# Editing a minibinder against a plant Sec10-like helical bundle

A phenylalanine on a short strand stands out in this otherwise largely helical site. It belongs to the target, an exocyst complex component Sec10-like alpha-helical bundle domain-containing protein from Pentapetalae, shown here as what may be a single domain. Every structure and binding verdict below comes from computation, not from experiment.

Target sequence: MFILSLTRVVASLSRVLEAAFNALEGLNKQAFLTELGTRLHKGLINHWQKFTFNASGGLRLKRDITEYGEFVHSFNAPSVDEKFEQLGIMANVFIVAPESLSTLFEGTPSIRGDAQRFIQLRDDYRSAKLASRLSSLWSS

Starting binder: SSSSSEGFSPATRAFLDALEEYALRNVEERDEASPDMTPIKGASSRRMTLEELEERLAEFIRAQRQ

Here is the predicted structure of the unmutated complex.
């Protein structure tokens, strides 16, 4: 099975969007691009929840977020940029060693509320006892 | 109709759906094949081709020009 590179997917989307905006002067471009970026962010999160990941998988996710983040950055939609920035930070929960997770959350409190959901997608969640290691971070 | 003042027409929503589907299908198919990711749920996905996306663009332009 041939798998398209993400760079080619983004190039195709960019050309199709440009064609749409060149052909249609009455389209609210800002609202359209903001909605597309929001859908892409949500779609990536929904995709992640279908899998468990090792650290190499987490690095690939981070590269994907970087590629799609650059694409959506061209939309000039600050709310979408913020979502992708937070998503890029959240991807670190798949990559850092178990003993470094608490330091990650101390340095990035903005992701703490969602992090428990994504920590459970690590393939070492049980074997590294991540629920135990991090229990004090979730108690409020 | 939508209660949002920025609501999108059905044609616009269909084009947004096509763009989203095209973008996400590559990632989904790639990750289903990866040794670094283990599916929690296995499902076969229909892939949207660039040709199909371009057809959806043409449909969108026609609908918006009516």
């Amino acid at each position: 099975m041939f798998i398209l590179s993400l760079t080619r997917v983004v190039a195709s989307l960019s050309r199709v969007l440009e064609a749409a905006f060149n052909a249609l002067e009455g389209l609210n471009k800002q609202a359209f691009l903001t909605e597309l970026g929001t859908r892409l962010h949500k779609g990536l999160i929904n995709h992640w929840q279908k899998f468990t990941f090792n650290a190499s998988g987490g690095l690939r996710l981070k590269r994907d977020i970087t590629e799609y983040g650059e694409f959506v950055h061209s939309f000039n939609a600050p709310s979408v940029d913020e979502k992708f920035e937070q998503l890029g930070i959240m991807a670190n929960v798949f990559i850092v060693a178990p003993e470094s997770l608490s330091t990650l959350f101390e340095g990035t409190p903005s992701i703490r509320g969602d992090a428990q959901r994504f920590i459970q997608l690590r393939d070492d969640y049980r074997s590294a006892k991540l629920a135990s290691r991090l229990s004090s971070l979730w108690s409020s | 109709s939508s209660s949002s003042s920025e609501g999108f027409s059905p044609a616009t929503r269909a084009f947004l759906d096509a763009l989203e589907e095209y973008a996400l299908r590559n990632v989904e198919e790639r990750d289903e094949a990866s040794p670094d990711m283990t599916p929690i749920k296995g499902a076969s996905s229909r892939r949207m081709t660039l040709e199909e996306l371009e057809e959806r663009l043409a449909e969108f332009i026609r609908a918006q020009r009516q």

The 66-residue binder lays its first helix along the target's helices, with its second helix alongside. Between them, a short binder strand pairs with the target strand carrying that phenylalanine, Phe51. Each design edits the best binder so far, called the parent sequence, and is compared with it. Edited positions always belong to the binder.

## Phe15 to Ile, Thr38 to Ile and Ile40 to Trp

What happens when the first helix and the strand region change together?

The design ranks worse. Phe15 touches the target's Val16, Ala20 and Phe32, whereas the shorter Ile reaches only Phe32. Ile38 preserves the backbone hydrogen bond to target Thr52. Trp40 adds a hydrogen bond to the backbone of target Gln49 but stops packing against Thr52. Either packing loss could be responsible.

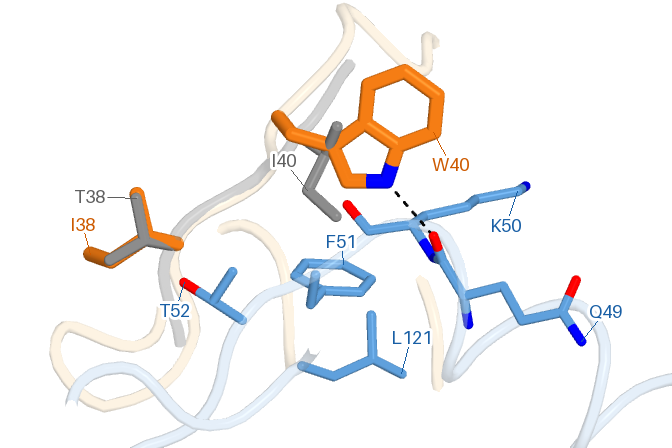
Ile40 to Trp and Thr38 to Ile near target Gln49, Lys50, Phe51 and Thr52, with old side chains gray, new ones orange and target residues blue. These views use one predicted model apiece and draw its polar contacts as dashes; the discussion ignores those that don't recur across predictions.

## Phe8 to Arg

How does a charged side chain fare in place of this loop aromatic?

The ranking is about the same. Phe8 rests on the target's Ala31, Phe32 and Glu35, while Arg finds no lasting partner. Elsewhere, binder Glu28 loses its salt bridge to target Lys50. These contacts appear to contribute little.

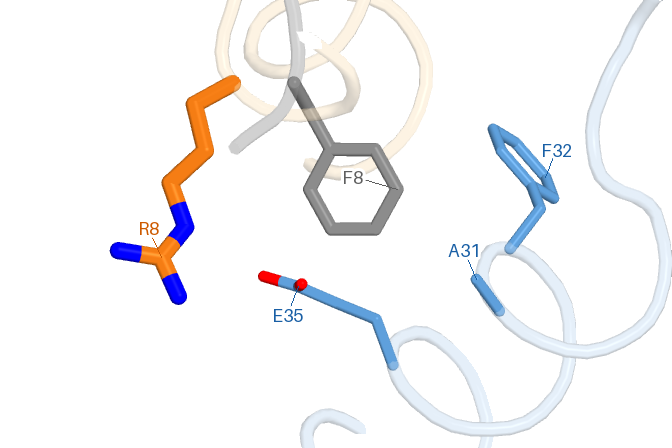
Phe8 to Arg beside target Ala31, Phe32 and Glu35.

## Arg47 to Tyr

What does tyrosine do at this loop position?

It leaves the score essentially level. Arg47 donates a hydrogen bond to the backbone of target Phe2, and Tyr makes no consistent contact. A bond to a chain end, which is often mobile, may be worth little.

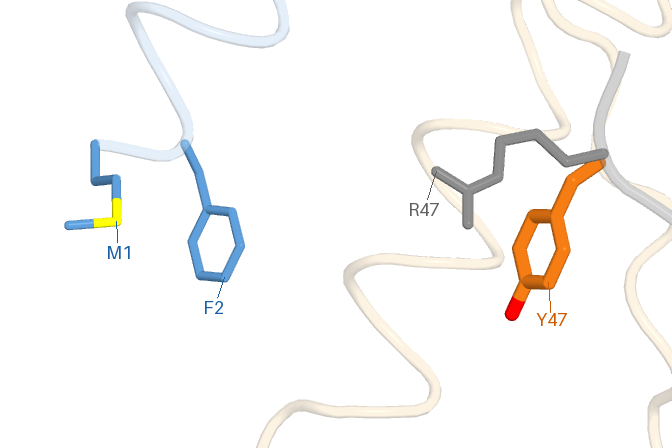
Arg47 to Tyr near target Met1 and Phe2.

## Asp36 to Leu

What follows when the acid just before the strand turns hydrophobic?

Predicted stability hardly changes. Asp36 forms backbone and side-chain hydrogen bonds with target Asn54 and touches Ser56. Leu retains only the Ser56 contact, so the Asn54 bonds seem dispensable here.

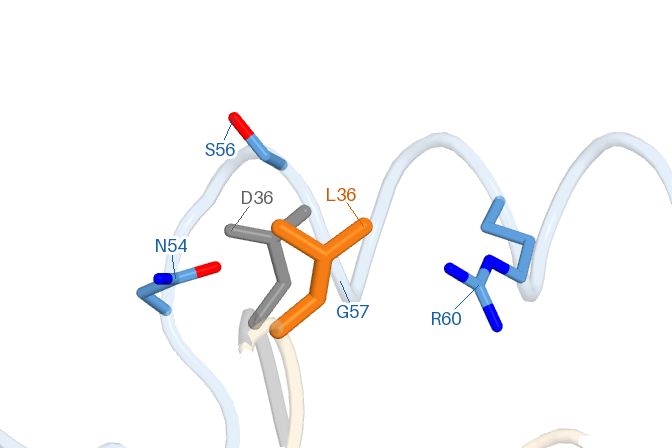
Asp36 to Leu with target Asn54, Ser56, Gly57 and Arg60.

## Glu6 to Asp, Tyr22 to Phe and Arg30 to Met

How does the binder respond to a shorter acid, a removed hydroxyl and a removed charge?

It ranks alongside the parent sequence. Phe22 covers the target's Val9, Ser12 and Leu13 just as Tyr does. Met30 gives up a salt bridge to target Asp64 but also escapes the like charge of Arg60, effects that may cancel. Asp6 sits near another acid, target Glu35.

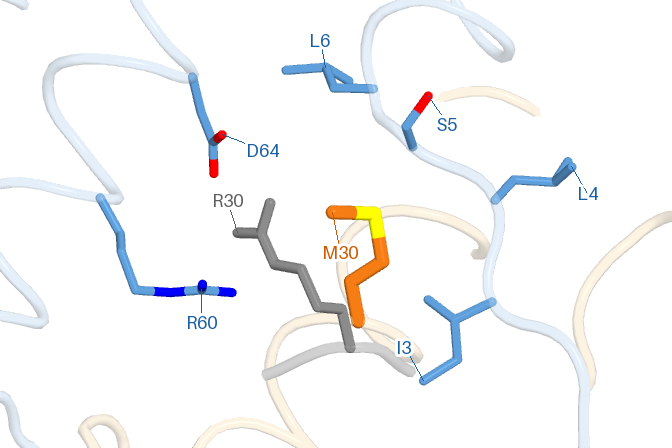
Arg30 to Met among target Ile3, Leu4, Ser5, Leu6, Arg60 and Asp64.

## Phe15 to Met and Arg47 to Asn

Where does this pair of substitutions rank?

It roughly ties with the parent sequence. Met15 keeps contact with target Ala20 while releasing Val16 and Phe32, and binder Leu19 picks up Val16. A long, flexible hydrophobic chain can apparently stand in for the ring. Asn47 drops the bond to target Phe2, as Tyr does.

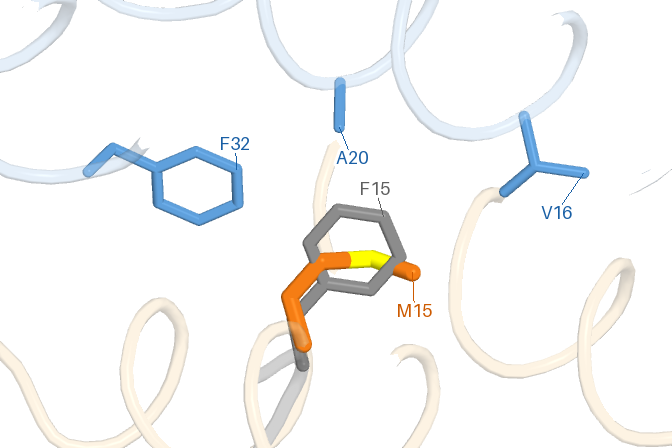
Phe15 to Met beside target Val16, Ala20 and Phe32.

## Leu16 to Trp

What is the effect of a larger side chain at this point in the first helix?

The score shows no clear difference. Trp keeps Leu's contacts with the target's Phe32, Glu35, Leu36 and Arg39 and adds a hydrogen bond to the Phe32 backbone. Binder Phe8 meanwhile leaves the same patch, which may offset any gain.

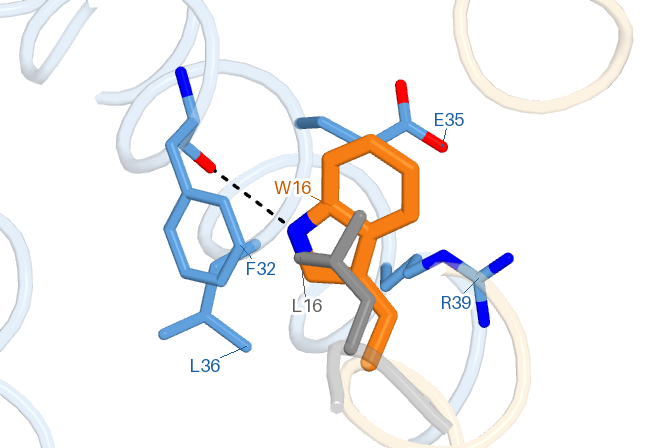
Leu16 to Trp against target Phe32, Glu35, Leu36 and Arg39.

## Leu19 to Val and Phe60 to Met

How do these hydrophobic swaps, one in each helix, play out?

Together they are predicted to destabilize the complex. Leu19 reaches the target's Leu13, Leu17, Phe32 and Leu36, but Val touches only Leu36. Met60 holds on to target Leu24 and loses Leu27. Thinner packing is a possible cause, though neither edit can be singled out.

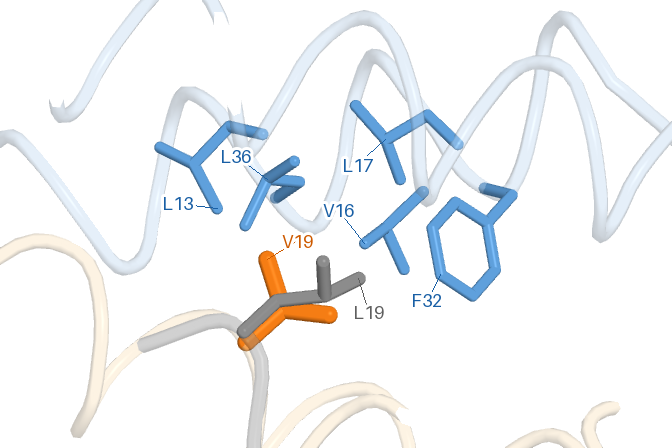
Leu19 to Val among target Leu13, Val16, Leu17, Phe32 and Leu36.

## Pro39 to Leu

What comes of placing leucine in the binder's strand?

This design is superior by the score and becomes the parent sequence. Pro39 touches target Phe51, and Leu extends that packing to Lys50. Proline also restricts backbone shape and lacks an amide hydrogen, so replacing it may suit the strand better.

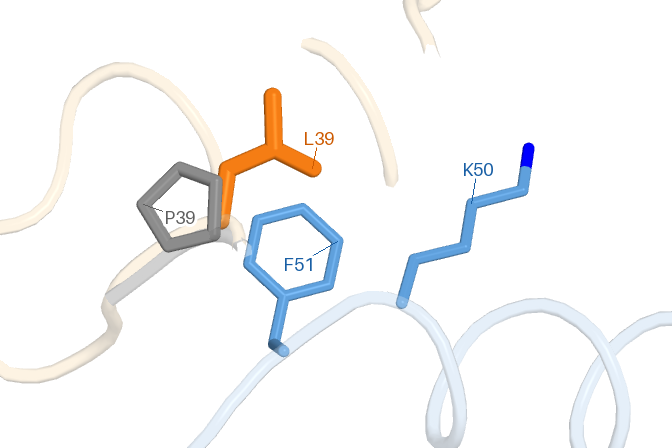
Pro39 to Leu beside target Lys50 and Phe51.

## Asp17 to Gln and Asp36 to Leu

What happens when both aspartates become neutral?

The design ranks far worse, and the prediction cannot place it reliably on the target, so its contacts are unknown. In the parent sequence, Asp17 forms a salt bridge with target Arg39 and Asp36 bonds to target Asn54. Because Asp36 to Leu alone is tolerated in the starting binder, suspicion falls on Asp17, although the combination may be to blame.

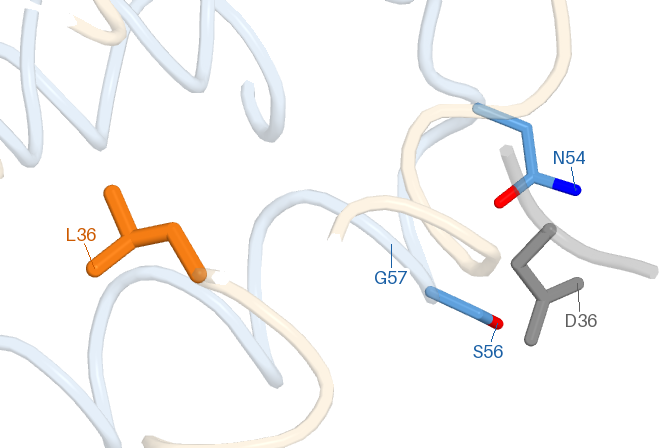
Asp36 to Leu near target Asn54, Ser56 and Gly57, with the variant superimposed on the parent's pose.

## Ala23 to Val and Glu28 to Ala

How does the first helix fare with one side chain enlarged and another trimmed?

The pair is predicted to stabilize the complex, and both edits carry forward. Ala23 contacts target Tyr68, whereas Val packs against Leu13 and Leu40, plausibly filling that hydrophobic space better. Ala28 gives up the salt bridge to target Lys50 and only grazes His47. Binder Asp31 also gains a hydrogen bond to target Trp48 and a salt bridge to Arg60. The credit cannot be divided between the edits.

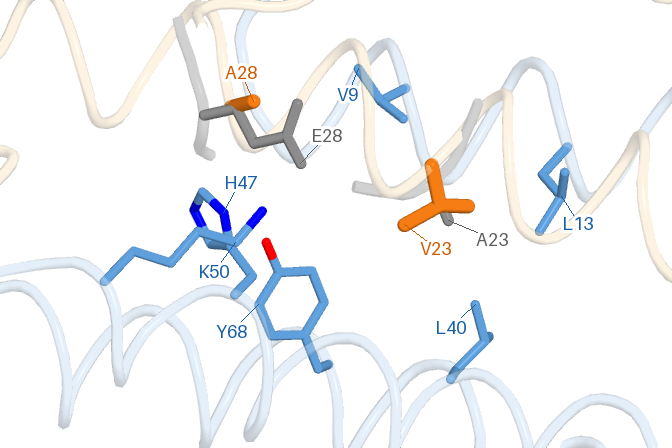
Ala23 to Val and Glu28 to Ala with target Val9, Leu13, Leu40, His47, Lys50 and Tyr68.

## Met37 to Phe

What does an aromatic ring do at this strand position?

It makes little difference to the ranking. Met37 lies against the target's Phe51 and Phe53, and Phe reaches Gly57, Arg60 and Leu61 as well. The contacts do not explain why this broader coverage brings no gain.

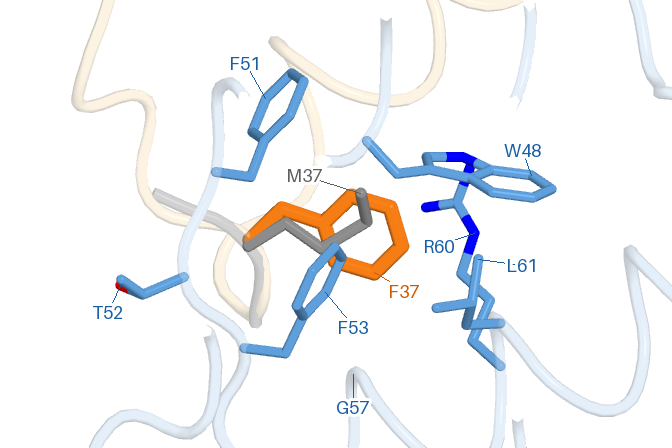
Met37 to Phe among target Trp48, Phe51, Thr52, Phe53, Gly57, Arg60 and Leu61.

## Leu39 to Pro, Ile40 to Val and Arg56 to Ala

What results from restoring the proline while shortening two other side chains?

The result is inferior by the score. Pro39 loses contact with target Lys50, Val40 loses Thr52, and binder Lys41 no longer pairs with the Lys50 backbone. Position 56 has no stable target contact either way. Proline is the likeliest cause, given the earlier gain from replacing it alone.

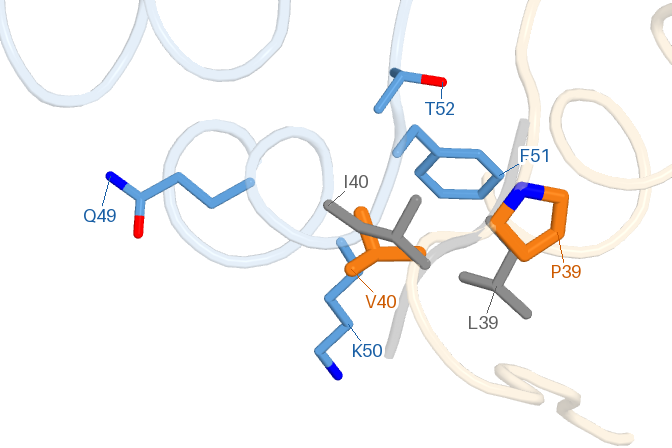
Ile40 to Val and Leu39 to Pro along target Gln49, Lys50, Phe51 and Thr52.

## Ser3 to Ala, Ser4 to Gly and Ile40 to Val

How does Val40 do alongside edits at the binder's N terminus?

The design holds level. Positions 3 and 4 engage the target neither before nor after. Val40 loses packing against target Lys50 but keeps the backbone bond to it and still touches Phe51 and Thr52. This tolerance further implicates proline in the previous design.

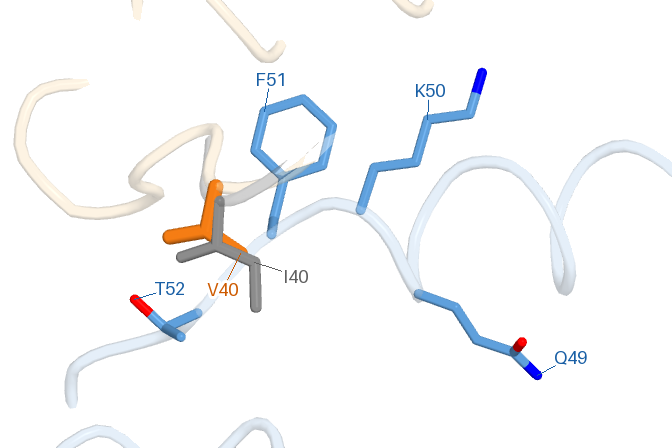
Ile40 to Val along target Gln49, Lys50, Phe51 and Thr52.

## Leu24 to Ile, Val27 to Ala and Arg47 to Pro

What is the effect of reshaping the first helix's face and putting proline in the loop?

The design ranks better and takes over as the parent sequence. Ile24 keeps the target's Gly43 and Leu44 and adds His47. Val27 packs against target Leu44, His47 and Tyr68, while Ala only brushes the last two. Pro47 trades the bond to target Phe2 for slight contact with Met1.

Binder Tyr22 regains target Leu13 and binder Val23 gains target Tyr68. The helix may be seating more snugly, but no edit is tested alone.

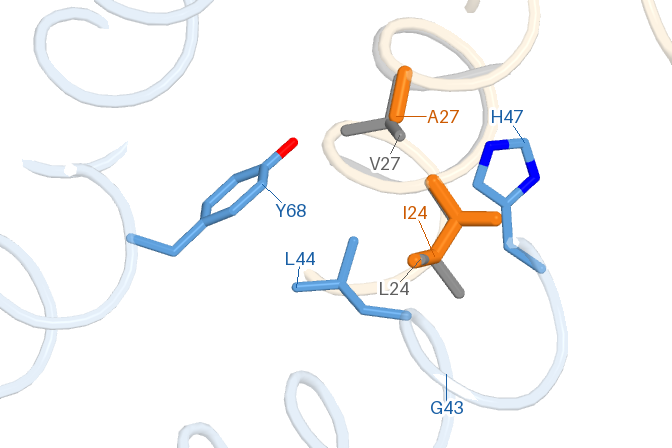
Leu24 to Ile and Val27 to Ala against target Gly43, Leu44, His47 and Tyr68.

## Ser3 to His and Leu39 to Arg

What happens with histidine near the N terminus and a positive charge in the strand?

The score stays about where it is. His3 remains clear of the target. Arg39 packs against target Phe51 but not Lys50, and binder Met37 loses Phe51. Leucine's earlier advantage may therefore owe more to removing proline than to touching Lys50.

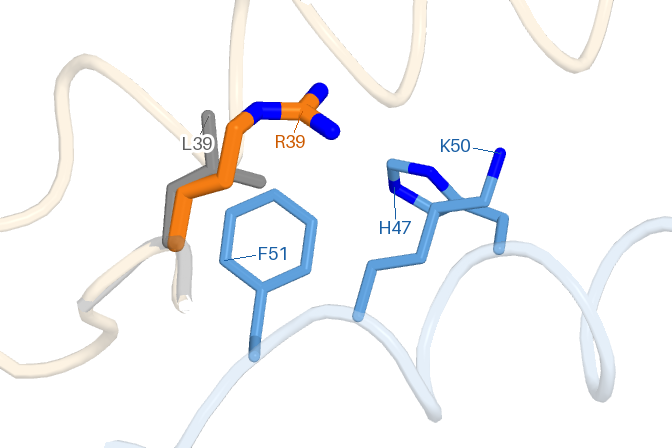
Leu39 to Arg near target His47, Lys50 and Phe51.

## Phe15 to Gln, Ile24 to Leu and Glu29 to Val

How do these edits along the first helix compare with the parent sequence?

They are predicted to destabilize the complex. Gln15 retains only target Phe32, Leu24 loses target His47, and Val29 touches target Ile3 as Glu does. Binder Leu57 also loses target Ala20, and binder Phe60 loses target Leu24 and Leu27. A polar amide probably suits this hydrophobic patch poorly, though the reversal at position 24 may contribute.

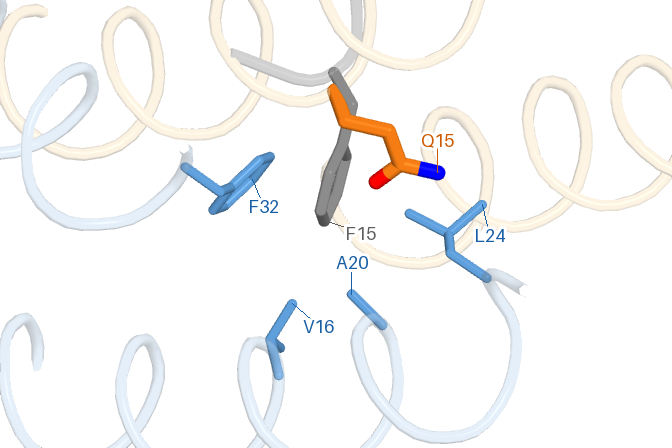
Phe15 to Gln near target Val16, Ala20, Leu24 and Phe32.

## Leu19 to Gly, Pro35 to Val and Leu50 to Ile

What follows from removing a side chain in the first helix, along with swaps in the loop and second helix?

The ranking barely moves. Gly19 gives up Leu's packing against the target's Leu13, Leu17, Phe32 and Leu36, though binder Leu53 now reaches Leu13. Position 35 only skims target Asn54 either way, and Ile50 loosens contact with target Ser12. The contacts do not account for this tolerance, which warns against blaming the earlier Val19 result on size alone.

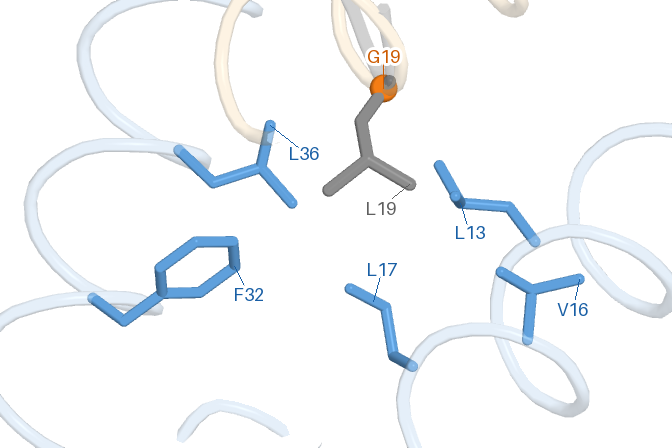
Leu19 to Gly among target Leu13, Val16, Leu17, Phe32 and Leu36.

## The resulting binder

The best design carries Ala23 to Val, Leu24 to Ile, Val27 to Ala, Glu28 to Ala, Pro39 to Leu and Arg47 to Pro. It ranks far better than the starting binder, and its interface is predicted with confidence.

Final sequence: SSSSSEGFSPATRAFLDALEEYVIRNAAERDEASPDMTLIKGASSRPMTLEELEERLAEFIRAQRQ

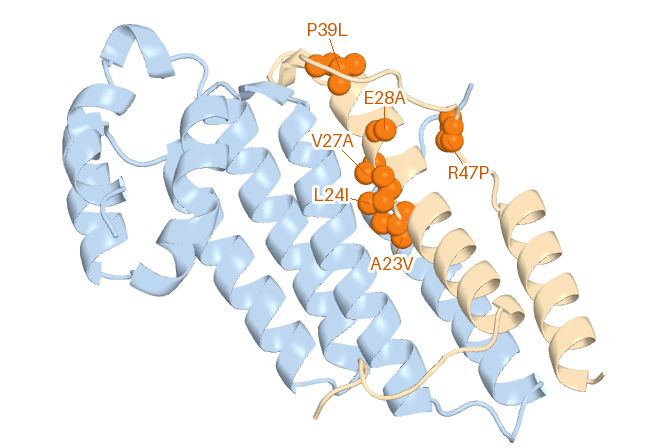
The final complex, with the target pale blue, the binder pale orange and side chains that differ from the start shown as orange spheres.

## What this target wants from a binder

Along the target's helices, the predictions favor a hydrophobic face. Binder Phe15, Leu16, Leu19 and Tyr22 cover the surface from target Val9 to Leu36, and the second helix extends coverage to target Leu24 and Leu27. Position 15 accepts Phe or Met, both of which reach target Ala20, while designs with Ile or Gln rank worse. Near target Leu40, Leu44, His47 and Tyr68, the favored combination is branched Val23 and Ile24 with small Ala27 and Ala28.

Opposite target Arg39, the predictions favor keeping the acids Asp17 and Glu20, although neither is tested alone. At the target strand from Lys50 to Phe53, they favor continuous backbone pairing, with Met or Phe at binder position 37, Leu or Arg at 39, and Ile or Val at 40.

The main things to avoid are proline at position 39 and, less certainly, a neutral residue at 17 or a polar one at 15. Binder positions 8, 36 and 47 can each lose their contacts at little predicted cost, and extra bulk at 16 or 37 brings no predicted gain.